# Shaping a minibinder for a Bacillales pathogenicity locus protein

A tryptophan with a second tryptophan right beside it marks this site on a Bacillales protein annotated as "Pathogenicity locus". The binder has 87 residues and meets the site mainly through helices 2 and 3. All structures and binding effects here are computed, not measured.

Target: MSRKSPKLPLTDEERSALRKEKIRLGDIFELYPDVLSERLNISMARARYLVGMSIFQRIPSIGPNMAHNVVEDLGFHSYEDIKDEKGEDLIIDLEKKYGVWMDPCVEDSLRCVVHHANNPASKKNWWDFTTQRKNYRQTHGYPSDRPTKAWDEGRTS

Starting binder: GVTRRMLRDFLAEFESFLQENMDMSEQEIRAIMDNLRDFIREQILRPNPSRRQIRRRIRNFVDELAYVMDDEELADALRRFVREFFR

Each step makes substitutions in the template, the best design so far, and is judged against it.

## Step 1: E64N+L65R+Y67Q

Should E64N+L65R+Y67Q be avoided or adopted?

Result: Avoided; predicted binding drops sharply, and no reliable pose emerges. In the template's helix 3, E64 lies against target M102, D103 and W151, L65 against target W126, and Y67 against target N65, N69, W151 and R155. The loss cannot be assigned to any one substitution.

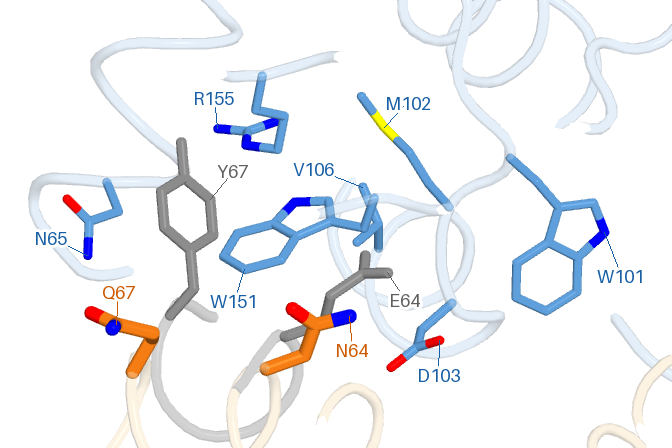
Y67Q and E64N laid onto the earlier pose near target N65, D103 and W151, with old side chains gray, new ones orange and target residues blue. In every panel, a dashed line is a polar contact in that particular model; only those that persist from model to model count as bonds in the text.

## Step 2: F61R

Which direction does predicted binding move with F61R?

Result: Steeply downward. F61, in helix 3, rests on target D103. Arginine could in principle pair with that acid, yet the variant finds no dependable pose.

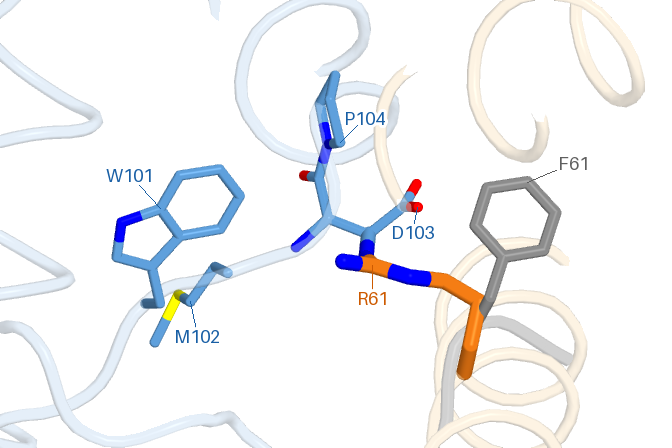
F61R beside target W101, M102, D103 and P104.

## Step 3: P49L+N60G+F61R

Would P49L+N60G+F61R be expected to raise or lower binding?

Result: Lower it greatly. R61 now forms a salt bridge with target D103, but helix 2 loses contacts with target P104, T130 and R133. G60 gives up a hydrogen bond to target D152, and loop position 49 stays off the interface. Given step 2, arginine is the likely cause.

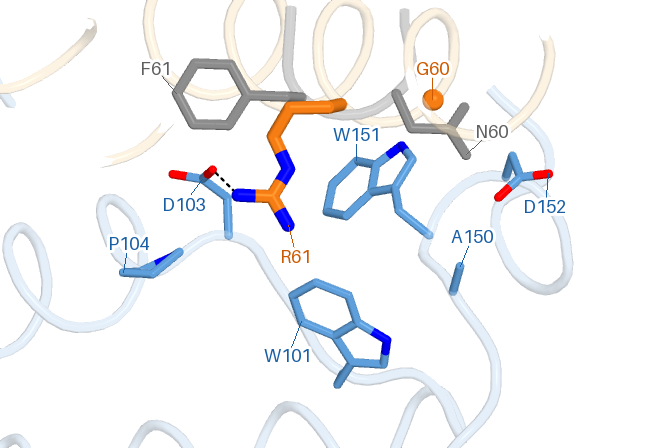
F61R and N60G near target W101, D103, W151 and D152.

## Step 4: N35F

Should N35F be prioritized or set aside?

Result: Set aside; modelled binding falls far, with no convincing pose. N35, in helix 2, touches target P104 and hydrogen-bonds to target D108 and R133. A phenyl ring can make neither bond and probably suits these charged neighbors poorly.

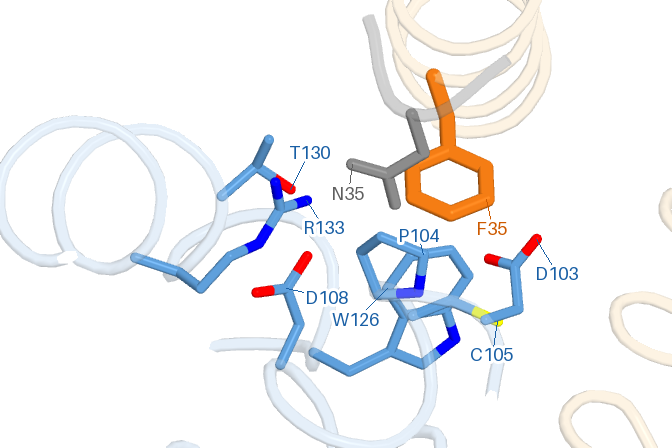
N35F among target P104, D108 and R133.

## Step 5: F39M

Suppose F39M were introduced. What would happen to binding?

Result: It is predicted to weaken greatly. F39, in helix 2, lies against target W101, whereas methionine only grazes target D103 in a different pose. Contact between the flat rings may help hold the binder in place.

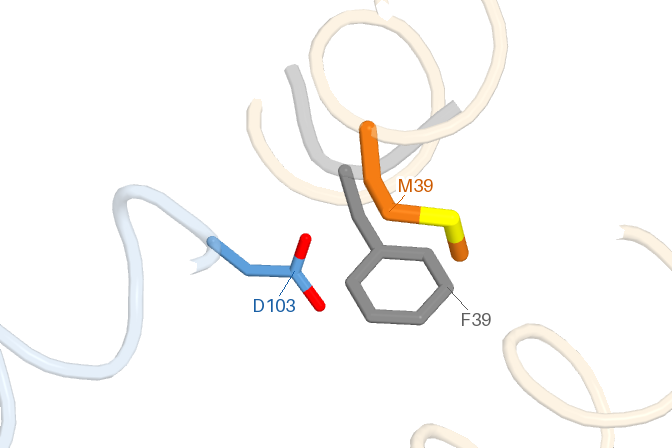
F39M near target D103, with the old binder laid onto the new pose.

## Step 6: Y67Q

Is Y67Q positive, negative or null for predicted affinity?

Result: Strongly negative, and the pose becomes uncertain. Y67 combines broad packing with hydrogen bonds to target N65, N69 and R155. Glutamine can hydrogen-bond but presumably cannot replace the ring's surface. This substitution alone could account for step 1.

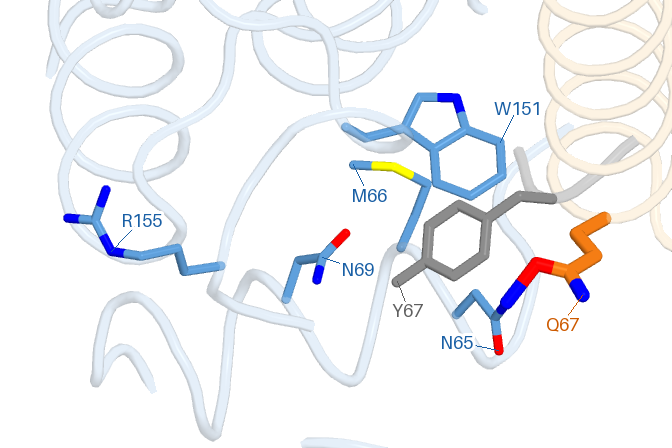
Y67Q beside target N65, N69, W151 and R155.

## Step 7: F61Q

Should F61Q be avoided or adopted?

Result: Avoided; computed binding drops heavily. Q61 hydrogen-bonds to target D103, but the pose shifts and helix 2 loses contacts with target P104, T130 and K134. As with arginine, a polar partner for the aspartate seems a poor trade for the ring.

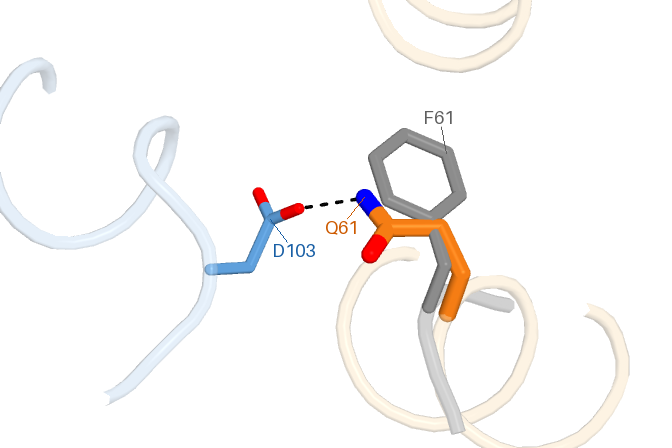
F61Q beside target D103.

## Step 8: N60G

Which way does modelled binding move with N60G?

Result: Upward, and this becomes the template. Glycine gives up N60's hydrogen bond to target D152 and hardly reaches the target. Meanwhile binder E42, R57 and E64 gain contacts with target W101, A150 and V106, respectively. Removing the side chain may let helix 3 settle better, a benefit that F61R apparently masked in step 3.

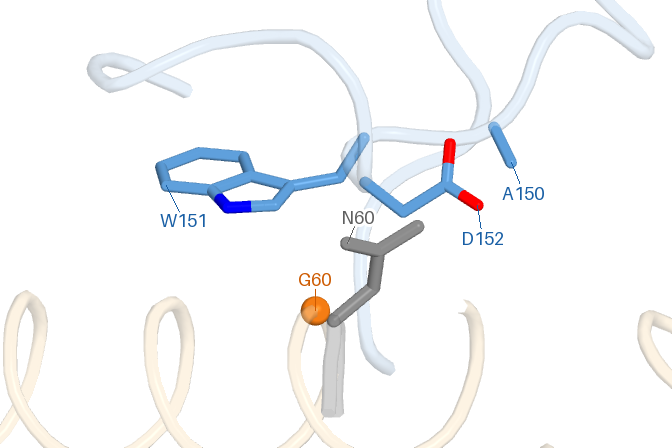
N60G near target A150, W151 and D152.

## Step 9: Q43R+P49L+E84D

Would Q43R+P49L+E84D be expected to raise or lower binding?

Result: Raise it, so all three join the template. R43, in helix 2, keeps glutamine's contact with target W101 and adds a hydrogen bond to the backbone of target T148. Positions 49, in a loop, and 84, in helix 4, make no lasting target contact. Arginine's reach is a plausible explanation, though this step does not isolate it.

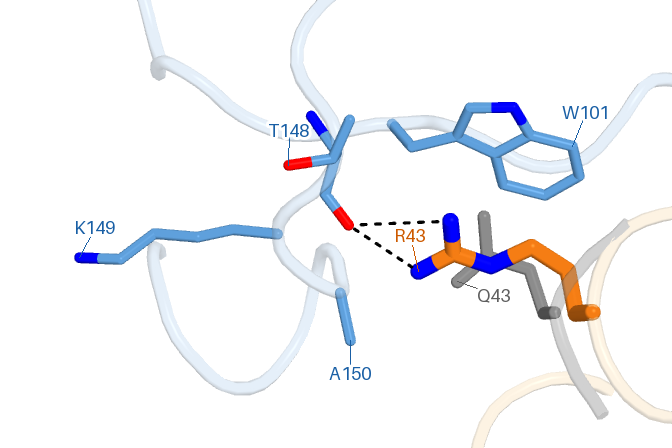
Q43R beside target W101 and T148.

## Step 10: F61L+D63Y

Should F61L+D63Y be prioritized or set aside?

Result: Set aside; predicted binding falls sharply and no pose is trustworthy. In the template's helix 3, F61 touches target D103 and D63 touches target W151. Either the lost ring at 61 or the added bulk at 63 could be responsible.

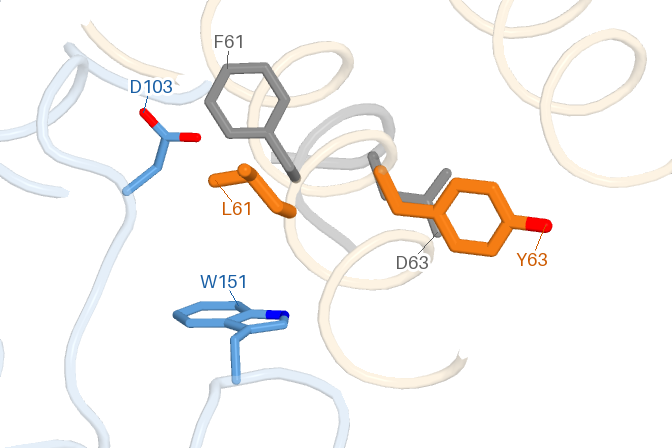
F61L and D63Y near target D103 and W151.

## Step 11: E64D

What would E64D do to binding?

Result: It is expected to weaken it greatly. Aspartate keeps the hydrogen bond to the backbone of target D103, and the like charge beside that residue, but loses target M102, V106 and W151. One carbon shorter, it seems unable to fill this space.

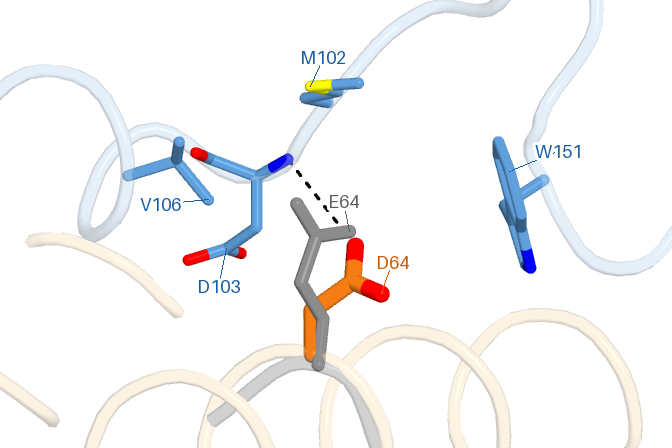
E64D among target M102, D103, V106 and W151.

## Step 12: F61R

On the current template, is F61R positive, negative or null for computed affinity?

Result: Strongly negative. R61 touches target W101 and forms a salt bridge with target D103, while helix 2 loses contacts with target D108, W127 and T130. The ion pair apparently comes at the cost of the neighboring helix's fit.

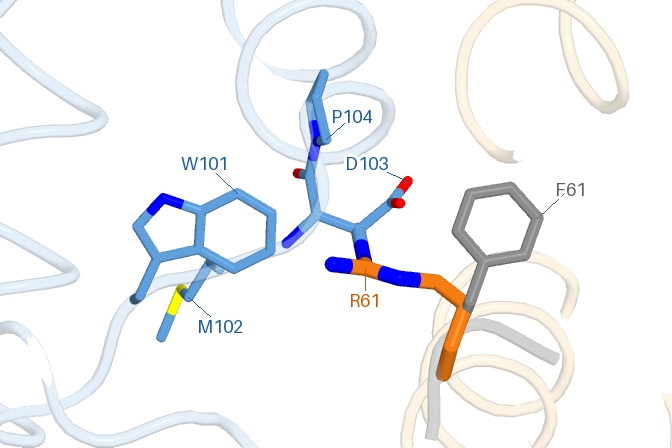
F61R near target W101 and D103.

## Step 13: D70T

Should D70T be avoided or adopted?

Result: Avoided; predicted binding drops. D70, in the loop after helix 3, forms a salt bridge with target K7 and touches target P64. Threonine trades these for contacts with target S61, I62 and G63, and bonds from helix 2 to target D108, R133 and T148 disappear. The charge probably helps anchor this edge.

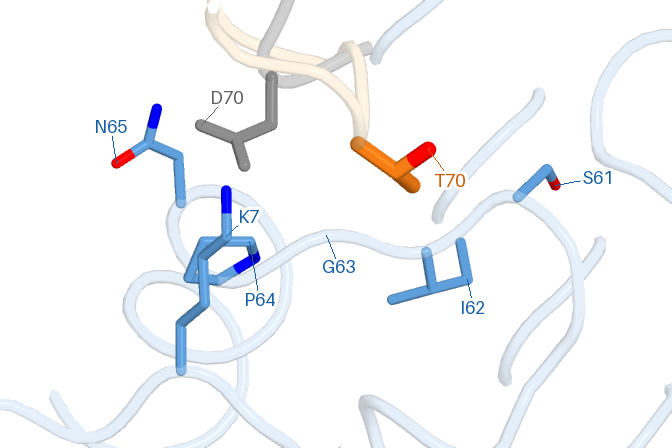
D70T near target K7, S61, I62, G63 and P64.

## Step 14: Y67Q+D70L

Which direction does computed binding take with Y67Q+D70L?

Result: Far downward, without a credible pose. The pair removes both the ring against target N65 and N69 and the charge paired with target K7. Y67Q was very costly by itself, so leucine's share is unknown.

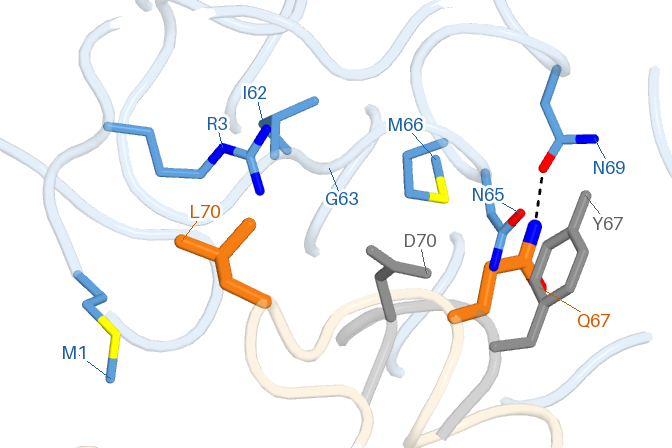
Y67Q and D70L near target G63, N65, M66 and N69.

## Step 15: D38E+E64Q

Would D38E+E64Q be expected to raise or lower binding?

Result: Raise it, and both enter the template. In helix 2, the longer E38 keeps the salt bridge with target R133 and also reaches target P104. Q64 preserves glutamate's packing and backbone hydrogen bond while removing a negative charge beside target D103. Both changes make chemical sense, but their contributions cannot be separated.

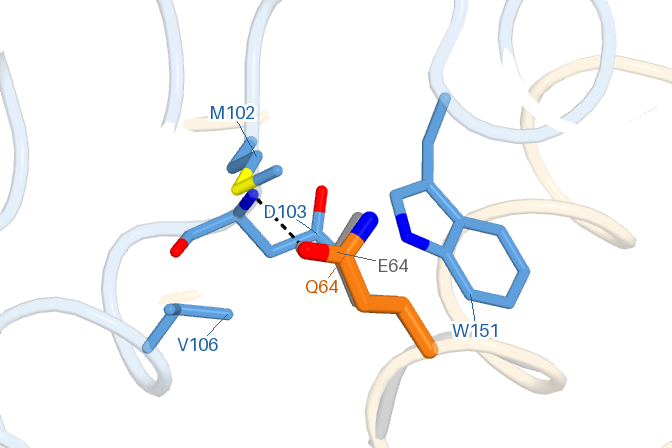
E64Q among target M102, D103, V106 and W151.

## Step 16: Q27E

Should Q27E be prioritized or set aside?

Result: There is no particular reason to pursue it; predicted binding is about unchanged, and the template keeps Q27. Glutamate loses the hydrogen bond to target D128 and only brushes target W127. These contacts, at the end of helix 2, appear to matter little.

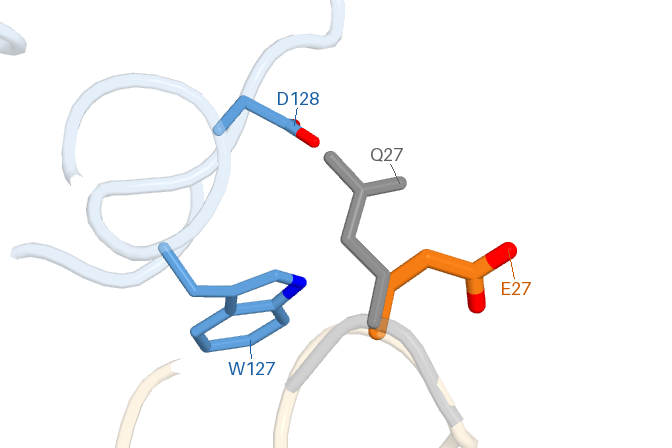
Q27E beside target W127 and D128.

## Step 17: Q27E+N35F

Suppose Q27E+N35F were introduced. What would happen to binding?

Result: It is predicted to weaken greatly. F35 lies against target P104 and C105, but the hydrogen bonds to target D108 and R133 are gone. E27 sits near the like-charged target D128. Steps 4 and 16 point to N35F as the main cause.

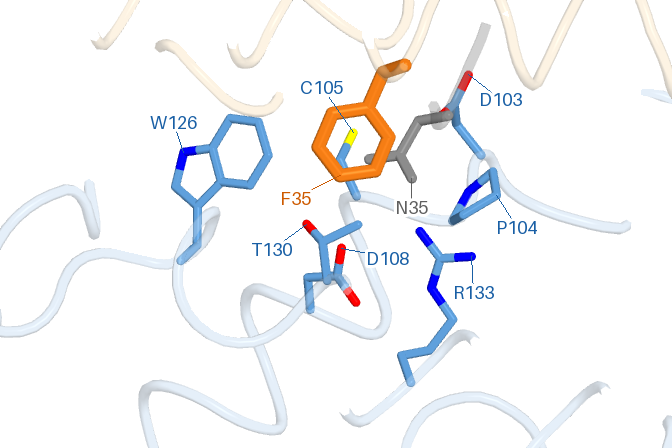
N35F near target P104, C105, D108 and R133.

## Step 18: R43L

Is R43L positive, negative or null for modelled affinity?

Result: Negative. Leucine holds neither the contact with target W101 nor the hydrogen bond to the backbone of target T148. This supports a role for arginine's length and polar tip.

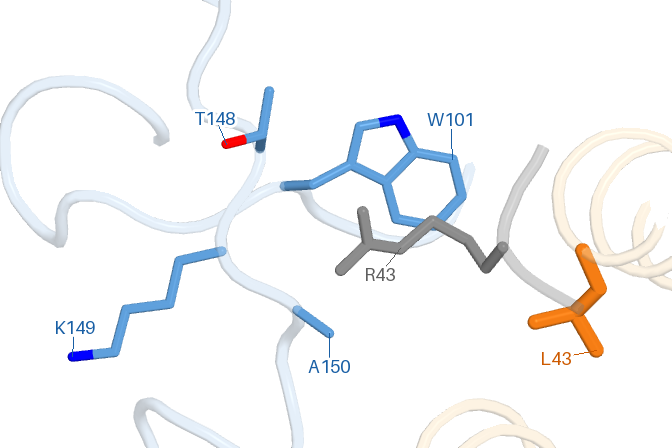
R43L near target W101 and T148.

## The final design and what the target wants

The best design comes from step 15 and carries D38E+Q43R+P49L+N60G+E64Q+E84D. It is predicted to bind far better than the start, with a confidently modelled interface.

Final binder: GVTRRMLRDFLAEFESFLQENMDMSEQEIRAIMDNLREFIRERILRPNLSRRQIRRRIRGFVDQLAYVMDDEELADALRRFVRDFFR

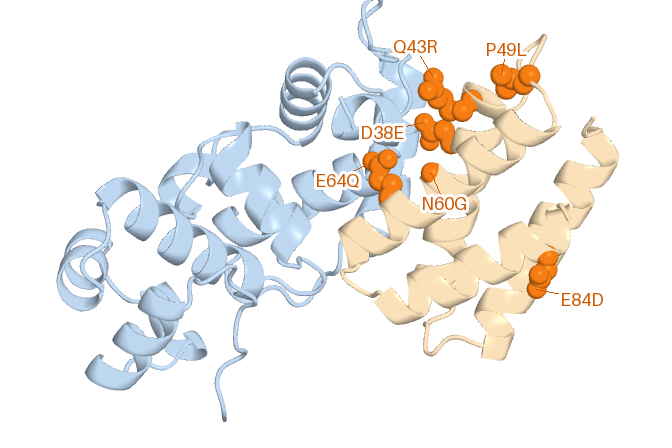
The final complex, with the target pale blue, the binder pale orange and side chains that differ from the start as orange spheres.

In helix 2, the predictions favor a small amide at binder position 35 for target D108 and R133, an acid at 38 for target R133, a phenyl ring at 39 against target W101, and arginine at 43 reaching the backbone of target T148. Position 27 tolerates either glutamine or glutamate.

In helix 3 and the following loop, they favor glycine at 60, phenylalanine at 61, tyrosine at 67 against target N65 and N69, and aspartate at 70 for target K7. Position 64 appears to need enough length to reach target M102, V106 and W151. Neutral glutamine looks suitable there, though it was tested only together with D38E.

The predictions argue against replacing the rings at 39, 61 and 67, shortening 64, putting a ring at 35, or removing the charges at 43 and 70. A new salt bridge or hydrogen bond to target D103 from position 61 is not expected to repay the fit lost elsewhere.